Q: The site on this DUF1653 domain-containing protein is mostly beta strand, with greasy side chains bordered by loops that carry acidic ones. How does a minibinder cover such a surface without stranding polar groups away from water?

The target sequence: MQPAAGIYRHYKGQRYRVLGTAQHSETMEPLVVYQALYGDFGLWVRPATMFCETVELDGEPLPRFALEQAETTPADDHTASVADREDPQR

The starting binder, 74 residues long: GTYYRAEVVNDPKSPYYELLVYEGDSDEYTRVEFEKEFFKEDPDVLLVIYYEDGEVIAKFRLTEKDGVLTAERV

This is the structural model for those sequences.
Amino acid sequence: MQPAAGIYRHYKGQRYRVLGTAQHSETMEPLVVYQALYGDFGLWVRPATMFCETVELDGEPLPRFALEQAETTPADDHTASVADREDPQR
Amino acid sequence: GTYYRAEVVNDPKSPYYELLVYEGDSDEYTRVEFEKEFFKEDPDVLLVIYYEDGEVIAKFRLTEKDGVLTAERV
Repeated sequence: MQPAAGIYRHYKGQRYRVLGTAQHSETMEPLVVYQALYGDFGLWVRPATMFCETVELDGEPLPRFALEQAETTPADDHTASVADREDPQR
Repeated sequence: GTYYRAEVVNDPKSPYYELLVYEGDSDEYTRVEFEKEFFKEDPDVLLVIYYEDGEVIAKFRLTEKDGVLTAERV
């Protein structure tokens, strides 16, 4: 599974940008290339399974990295009108 | 212990940079791929390759200039 490119929030609060992918030539293991959006903006690589893991915080499952803003192609910039009366606020 | 080296694949027609990270004299490598567009905001990027249990095993400084990416081990 490859995470979508975009801005993610680590469960400890820091933000990262997924930039691309990596793959081992023999095992074909997919890895994720992402950048810290703080400090010196370092670039990191880890296995995609670890990036996509669910962790537990206070007994609650949450993603290690949660997608906050997906990257979009320039050709698909839609202005979305939201008039949904059944917004399930729960 | 093991040394690492990197080769950059600069394909002007591709929207991606490719970095091939080799372990020593092995012909096995990790192919790292990322969109060229992401370099517009930060021309100096430190790449950290994470291969084992939380340890940093190689670092490369990636520099983009005029659409050409170079990698330097640090």

A: In general, it has to replace the hydrogen bonds that water supplied while matching the shape of the surface. All structures and changes in binding here are computed predictions, not measurements.

Q: What does mutating binder threonine 30 to isoleucine, in strand 3, do?

A: The starting design has no reliable pose, so Thr30 has no contacts to describe. Predicted affinity rises sharply, and this mutant becomes the parent, the design that further mutations build on. Ile30 rests against target Leu31, and that hydrophobic contact probably helps seat the strand.

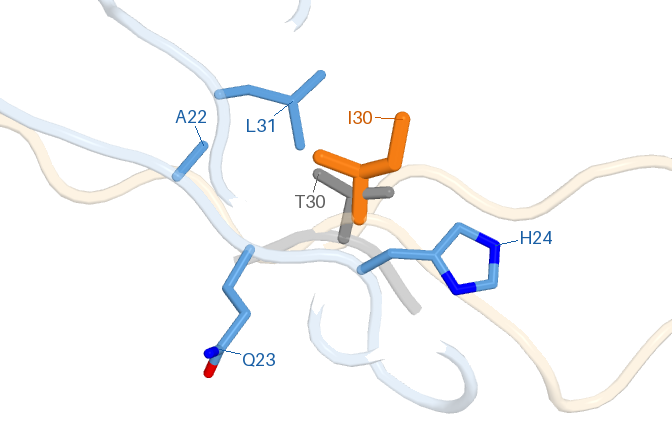
Binder threonine 30 (gray) to isoleucine (orange), with target Ala22, Gln23, His24 and Leu31 in blue. These views use one predicted model apiece and draw its polar contacts as dashes; only those that persist from model to model count as bonds in the text.

Q: And binder leucine 47 to glutamate, in strand 4?

A: Leu47 lies against target Leu43 and Trp44. The mutant ranks far worse. No dependable pose remains, probably because burying a charge against those side chains is costly.

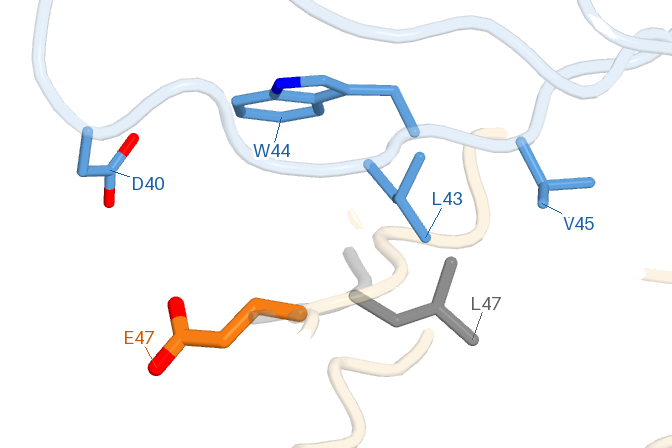
Leucine 47 to glutamate, overlaid on the parent's pose, with target Leu43 and Trp44.

Q: What about leucine 47 to aspartate?

A: The same contacts are at stake, and predicted affinity falls steeply. Again the binder cannot be placed with confidence, so a shorter acid seems no more welcome.

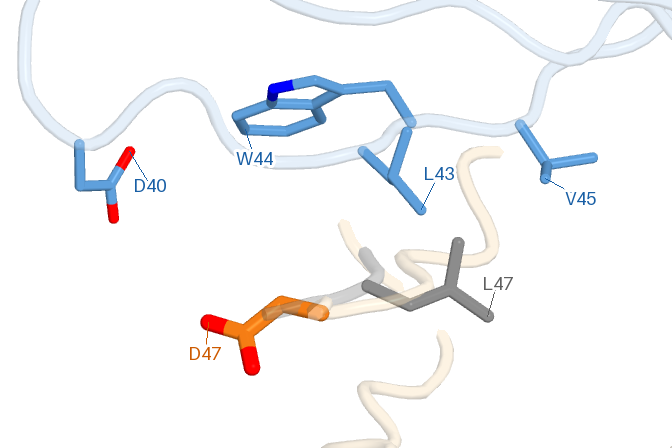
Leucine 47 to aspartate, overlaid on the parent's pose, with target Leu43 and Trp44.

Q: Next door, how does leucine 46 to isoleucine fare?

A: Binder Leu46 pairs its backbone with that of target Leu43. This mutant ranks worse. The hydrogen bond survives, but binder Phe34 loses its packing against target Val33. Branching close to the backbone may shift the fit.

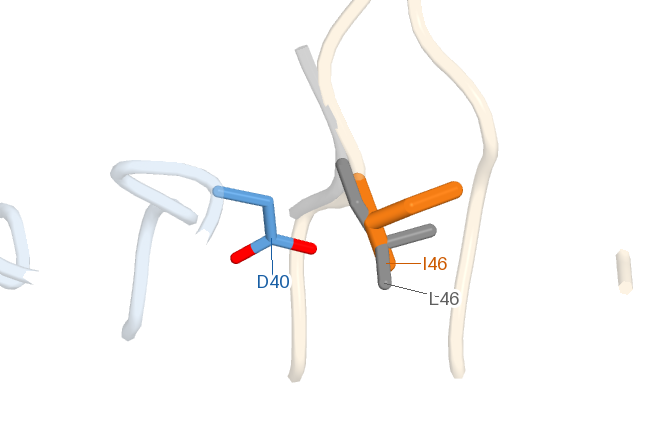
Leucine 46 to isoleucine, with target Asp40.

Q: Suppose the binder takes both tyrosine 29 to proline and tyrosine 51 to aspartate?

A: Tyr29, in strand 3, touches target Ser25 and hydrogen-bonds to it through the backbone. Tyr51, in strand 4, hydrogen-bonds to target Glu29 and meets target Leu31 and Pro47. Predicted affinity is far lower, with no reliable pose. Proline lacks an amide hydrogen, and aspartate could repel target Glu29, but this pair cannot separate those effects.

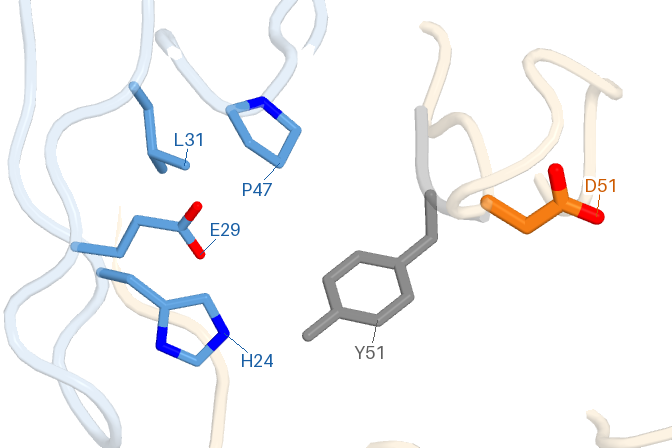
Tyrosine 51 to aspartate, with target Glu29, Leu31 and Pro47.

Q: And tyrosine 29 to proline with tyrosine 50 to glutamine?

A: Binder Tyr29 holds target Ser25 as before. Binder Tyr50, in strand 4, lies against target Trp44, Arg46 and Gln89, pairs backbones with target Val45 and hydrogen-bonds to target Asp87. The mutant ranks far worse and has no trustworthy pose. Losing the ring may hurt, though the proline could be enough.

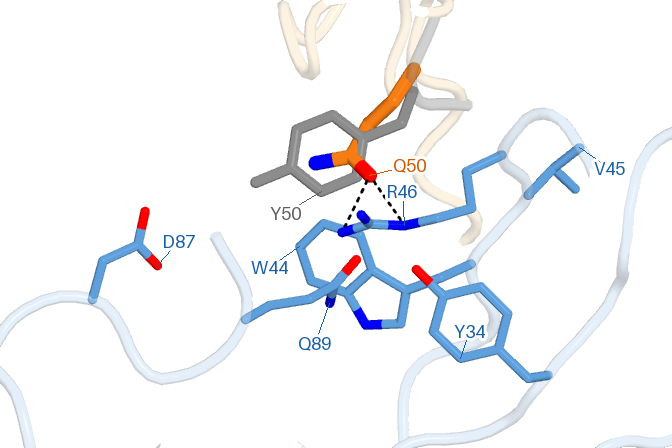
Tyrosine 50 to glutamine, with target Trp44, Val45, Arg46, Asp87 and Gln89.

Q: What does tyrosine 50 to proline do alone?

A: It replaces that same ring, and predicted affinity falls a long way. Pro50 touches target Trp44 and Val45 without tyrosine's hydrogen bonds. Binder Val56 gains contact with target Trp44, but binder Val45, Leu47 and Ile49 all lose packing, suggesting that proline disturbs much of the strand.

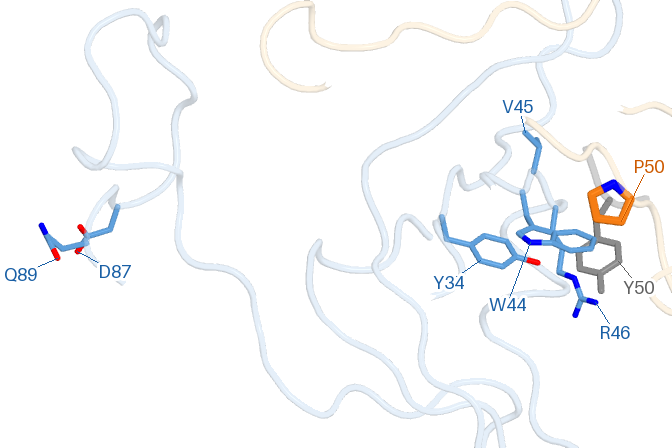
Tyrosine 50 to proline, with target Trp44, Val45 and Arg46.

Q: Farther along strand 4, what about glutamate 52 to methionine?

A: Binder Glu52 only grazes target Met50. The mutant ranks far worse. Met52 brushes target Pro47 instead, and such faint contacts do not explain the result.

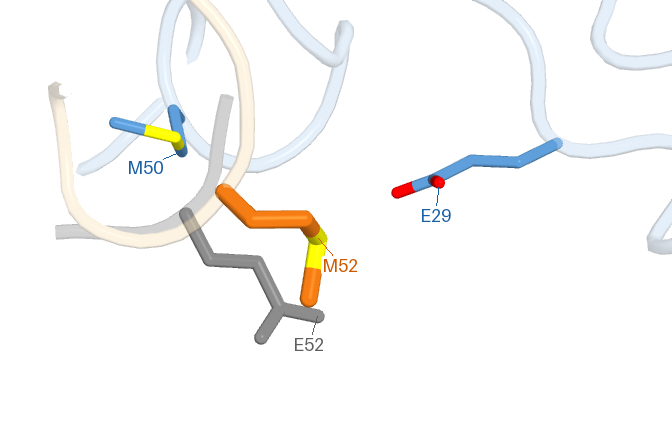
Glutamate 52 to methionine, with target Glu29 and Met50.

Q: How about glutamate 33 to lysine together with phenylalanine 38 to glutamine?

A: Binder Glu33, in strand 3, just reaches target Thr21, while binder Phe38, in helix 1, covers target Leu19, Gln35 and Leu43. Predicted affinity is much lower. Lys33 remains marginal, and Gln38 only skims target Gln35 and Leu43. Binder Val32 picks up target Val45, while binder Val45 leaves target Gly42. Lost aromatic packing is a plausible cause, but neither mutation is isolated.

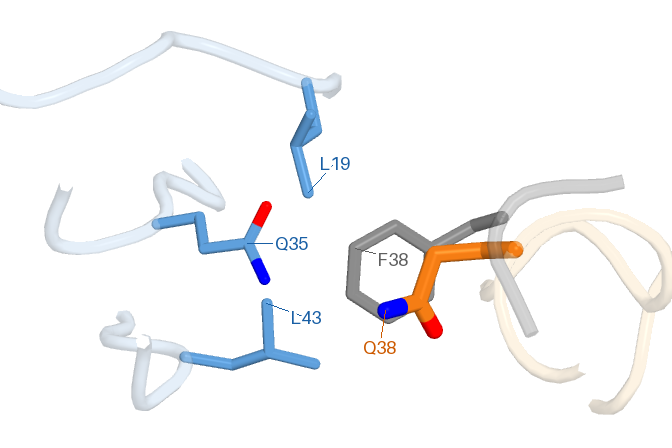
Phenylalanine 38 to glutamine, with target Leu19, Gln35 and Leu43.

Q: And glutamate 28 to threonine with phenylalanine 34 to leucine?

A: Glu28, in a binder loop, contacts target His24 and Glu26, putting like charges close together. Binder Phe34, in strand 3, sits against target Val33 and Leu43. This mutant ranks better and becomes the parent. Thr28 touches and hydrogen-bonds to target Glu26, while Leu34 hardly reaches the ring's former partners. Binder Val32 loses target Val33, and binder Leu47 loses target Trp44. Relief of repulsion may outweigh the lost packing, though the credit belongs to the pair.

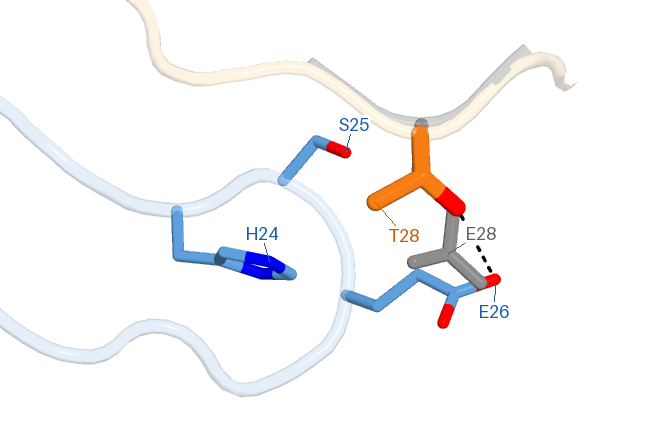
Glutamate 28 to threonine, with target His24, Ser25 and Glu26.

Q: What happens with binder tyrosine 29 to asparagine?

A: Tyr29 still has its packing and backbone hydrogen bonds with target Ser25. Predicted affinity falls. Asn29 keeps the bonds but loses the packing, so the ring seems to contribute.

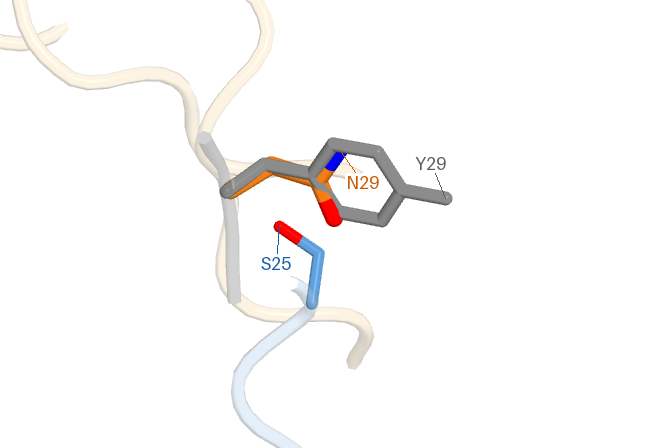
Tyrosine 29 to asparagine, with target Ser25.

Q: And tyrosine 29 to proline by itself?

A: With the same contacts in play, the mutant ranks far worse. No convincing pose remains, probably because proline disrupts the backbone pairing as well as removing the aromatic ring.

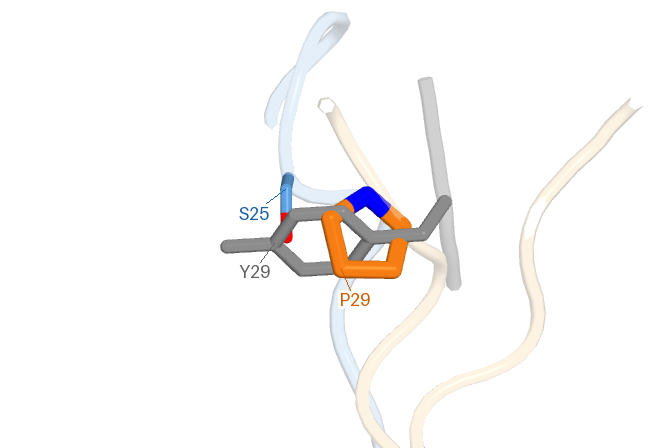
Tyrosine 29 to proline, with target Ser25.

Q: How does valine 32 to leucine, in strand 3, compare?

A: Binder Val32 rests on target Ala22. Predicted affinity is lower, although Leu32 keeps that contact and adds target Val33. The contacts do not account for this, but valine's greater preference for strands might.

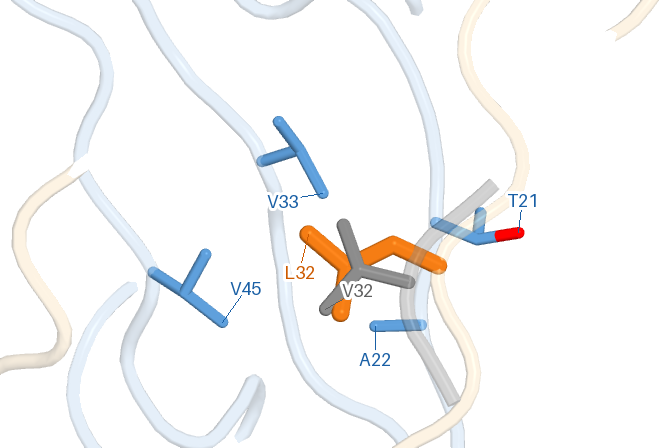
Valine 32 to leucine, with target Ala22 and Val33.

Q: What about binder leucine 47 to tryptophan?

A: In this parent, Leu47 contacts target Leu43. Predicted affinity falls heavily, and the pose becomes uncertain. The indole is probably too bulky for the space.

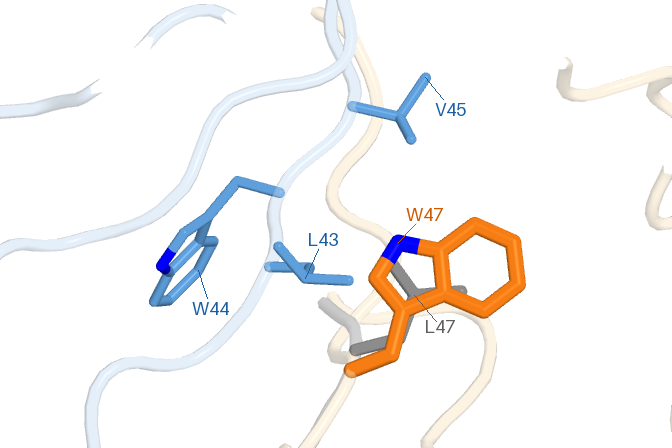
Leucine 47 to tryptophan, with target Leu43, Trp44 and Val45.

Q: Back in the binder's loop, what does threonine 28 to serine do?

A: Thr28 touches and hydrogen-bonds to target Glu26. Predicted affinity is essentially unchanged, and the parent keeps threonine. Ser28 retains the contact without the hydrogen bond, suggesting that the bond adds little.

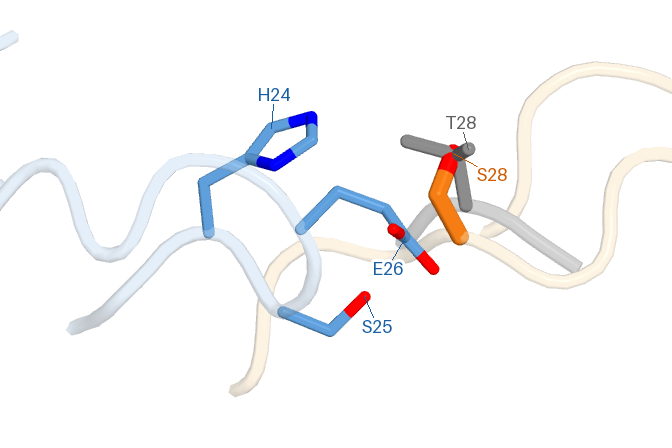
Threonine 28 to serine, with target His24, Ser25 and Glu26.

Q: And leucine 47 to phenylalanine?

A: Binder Leu47 again starts against target Leu43. The mutant ranks worse, even though Phe47 reaches both target Leu43 and Val45. Taken with the acids and tryptophan, this suggests a space suited to a medium-sized hydrophobic side chain.

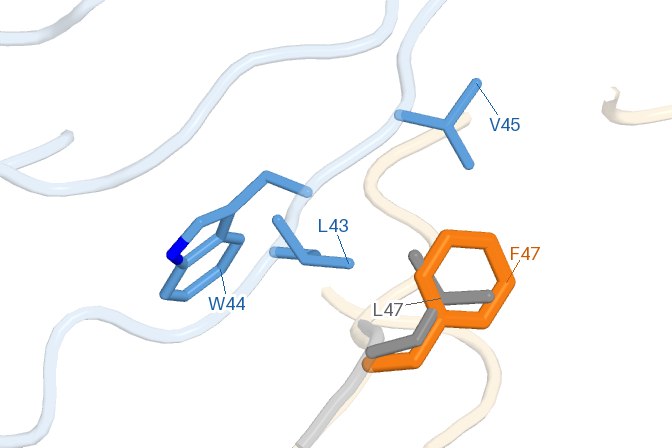
Leucine 47 to phenylalanine, with target Leu43, Trp44 and Val45.

Q: How does tyrosine 50 to proline fare in this parent?

A: Binder Tyr50 still lies against target Trp44, Arg46 and Gln89 and bonds to target Val45 and Asp87. Predicted affinity is again far lower. Pro50 retains only target Trp44, while binder Ile30 loses target Leu31 and binder Val45 loses target Gly42. Broken strand pairing likely loosens the wider interface.

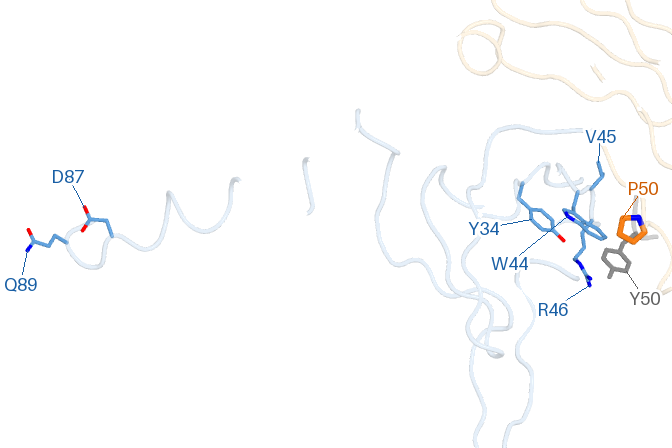
Tyrosine 50 to proline, with target Trp44, Val45, Arg46, Asp87 and Gln89.

Q: What about leucine 46 to methionine?

A: Binder Leu46 meets target Leu43 through a backbone hydrogen bond. The mutant ranks about level, so leucine stays. Met46 keeps the bond, consistent with a position that tolerates side chains lacking isoleucine's branch near the backbone.

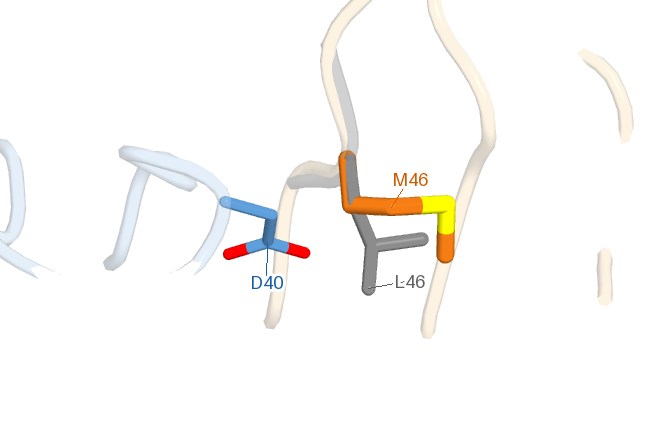
Leucine 46 to methionine, with target Asp40.

Q: And valine 48 to arginine, also in strand 4?

A: Binder Val48 pairs its backbone with target Leu43 and Val45 and leans on target Trp44. Predicted affinity rises, making this the parent. Arg48 keeps those contacts and adds a salt bridge to target Asp40. Binder Leu47 and Val56 gain packing against target Trp44, while binder Thr28 loses its packing against target Glu26. Arginine's long stem probably stands in for valine while its charged tip reaches the acid.

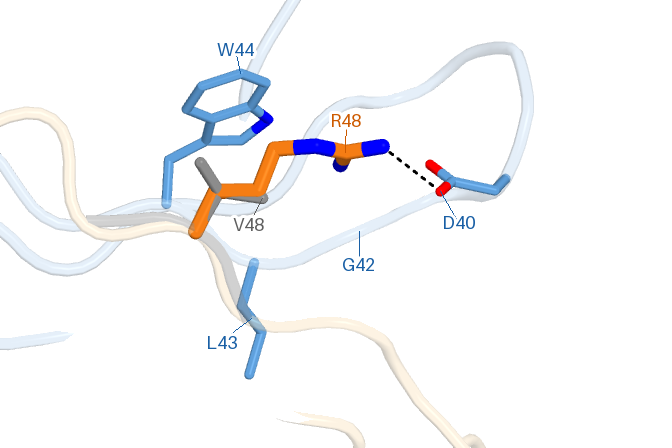
Valine 48 to arginine, with target Asp40, Gly42, Leu43 and Trp44.

Q: Which design ranks best overall?

A: That one, which ranks far better than the start and has a confidently predicted interface. It carries glutamate 28 to threonine, threonine 30 to isoleucine, phenylalanine 34 to leucine and valine 48 to arginine.

Its sequence: GTYYRAEVVNDPKSPYYELLVYEGDSDTYIRVELEKEFFKEDPDVLLRIYYEDGEVIAKFRLTEKDGVLTAERV

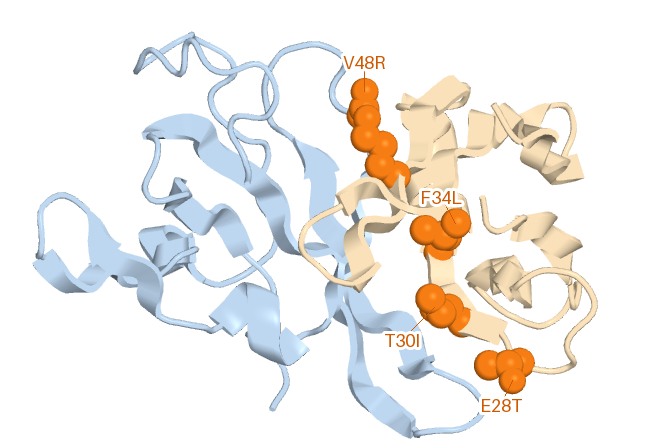
The whole complex, with the target pale blue, the binder pale orange and side chains that differ from the start as orange spheres.

Q: So what does this target want from a binder?

A: The predictions favor backbone pairing along two binder strands. Tyr29, Arg31 and Glu33 of the binder pair with target Ser25, Gln23 and Thr21, while binder Leu46, Arg48 and Tyr50 pair with target Leu43 and Val45.

On that frame, they favor aliphatic side chains at binder position 30, against target Leu31, and at 47, against target Leu43 and Trp44. They also favor tyrosine at binder position 29. The binder's rings at 38, 50 and 51 look worth keeping, though no mutant isolates their side chains' contributions. Near the target's acids, the preference is for a long positive side chain facing Asp40 and, less certainly, a small neutral one beside Glu26.

In the binder, the predictions disfavor proline in the paired strands, acids or aromatic rings at 47, isoleucine at 46, leucine at 32 and, for unclear reasons, methionine at 52. An added contact does not by itself mean higher predicted affinity.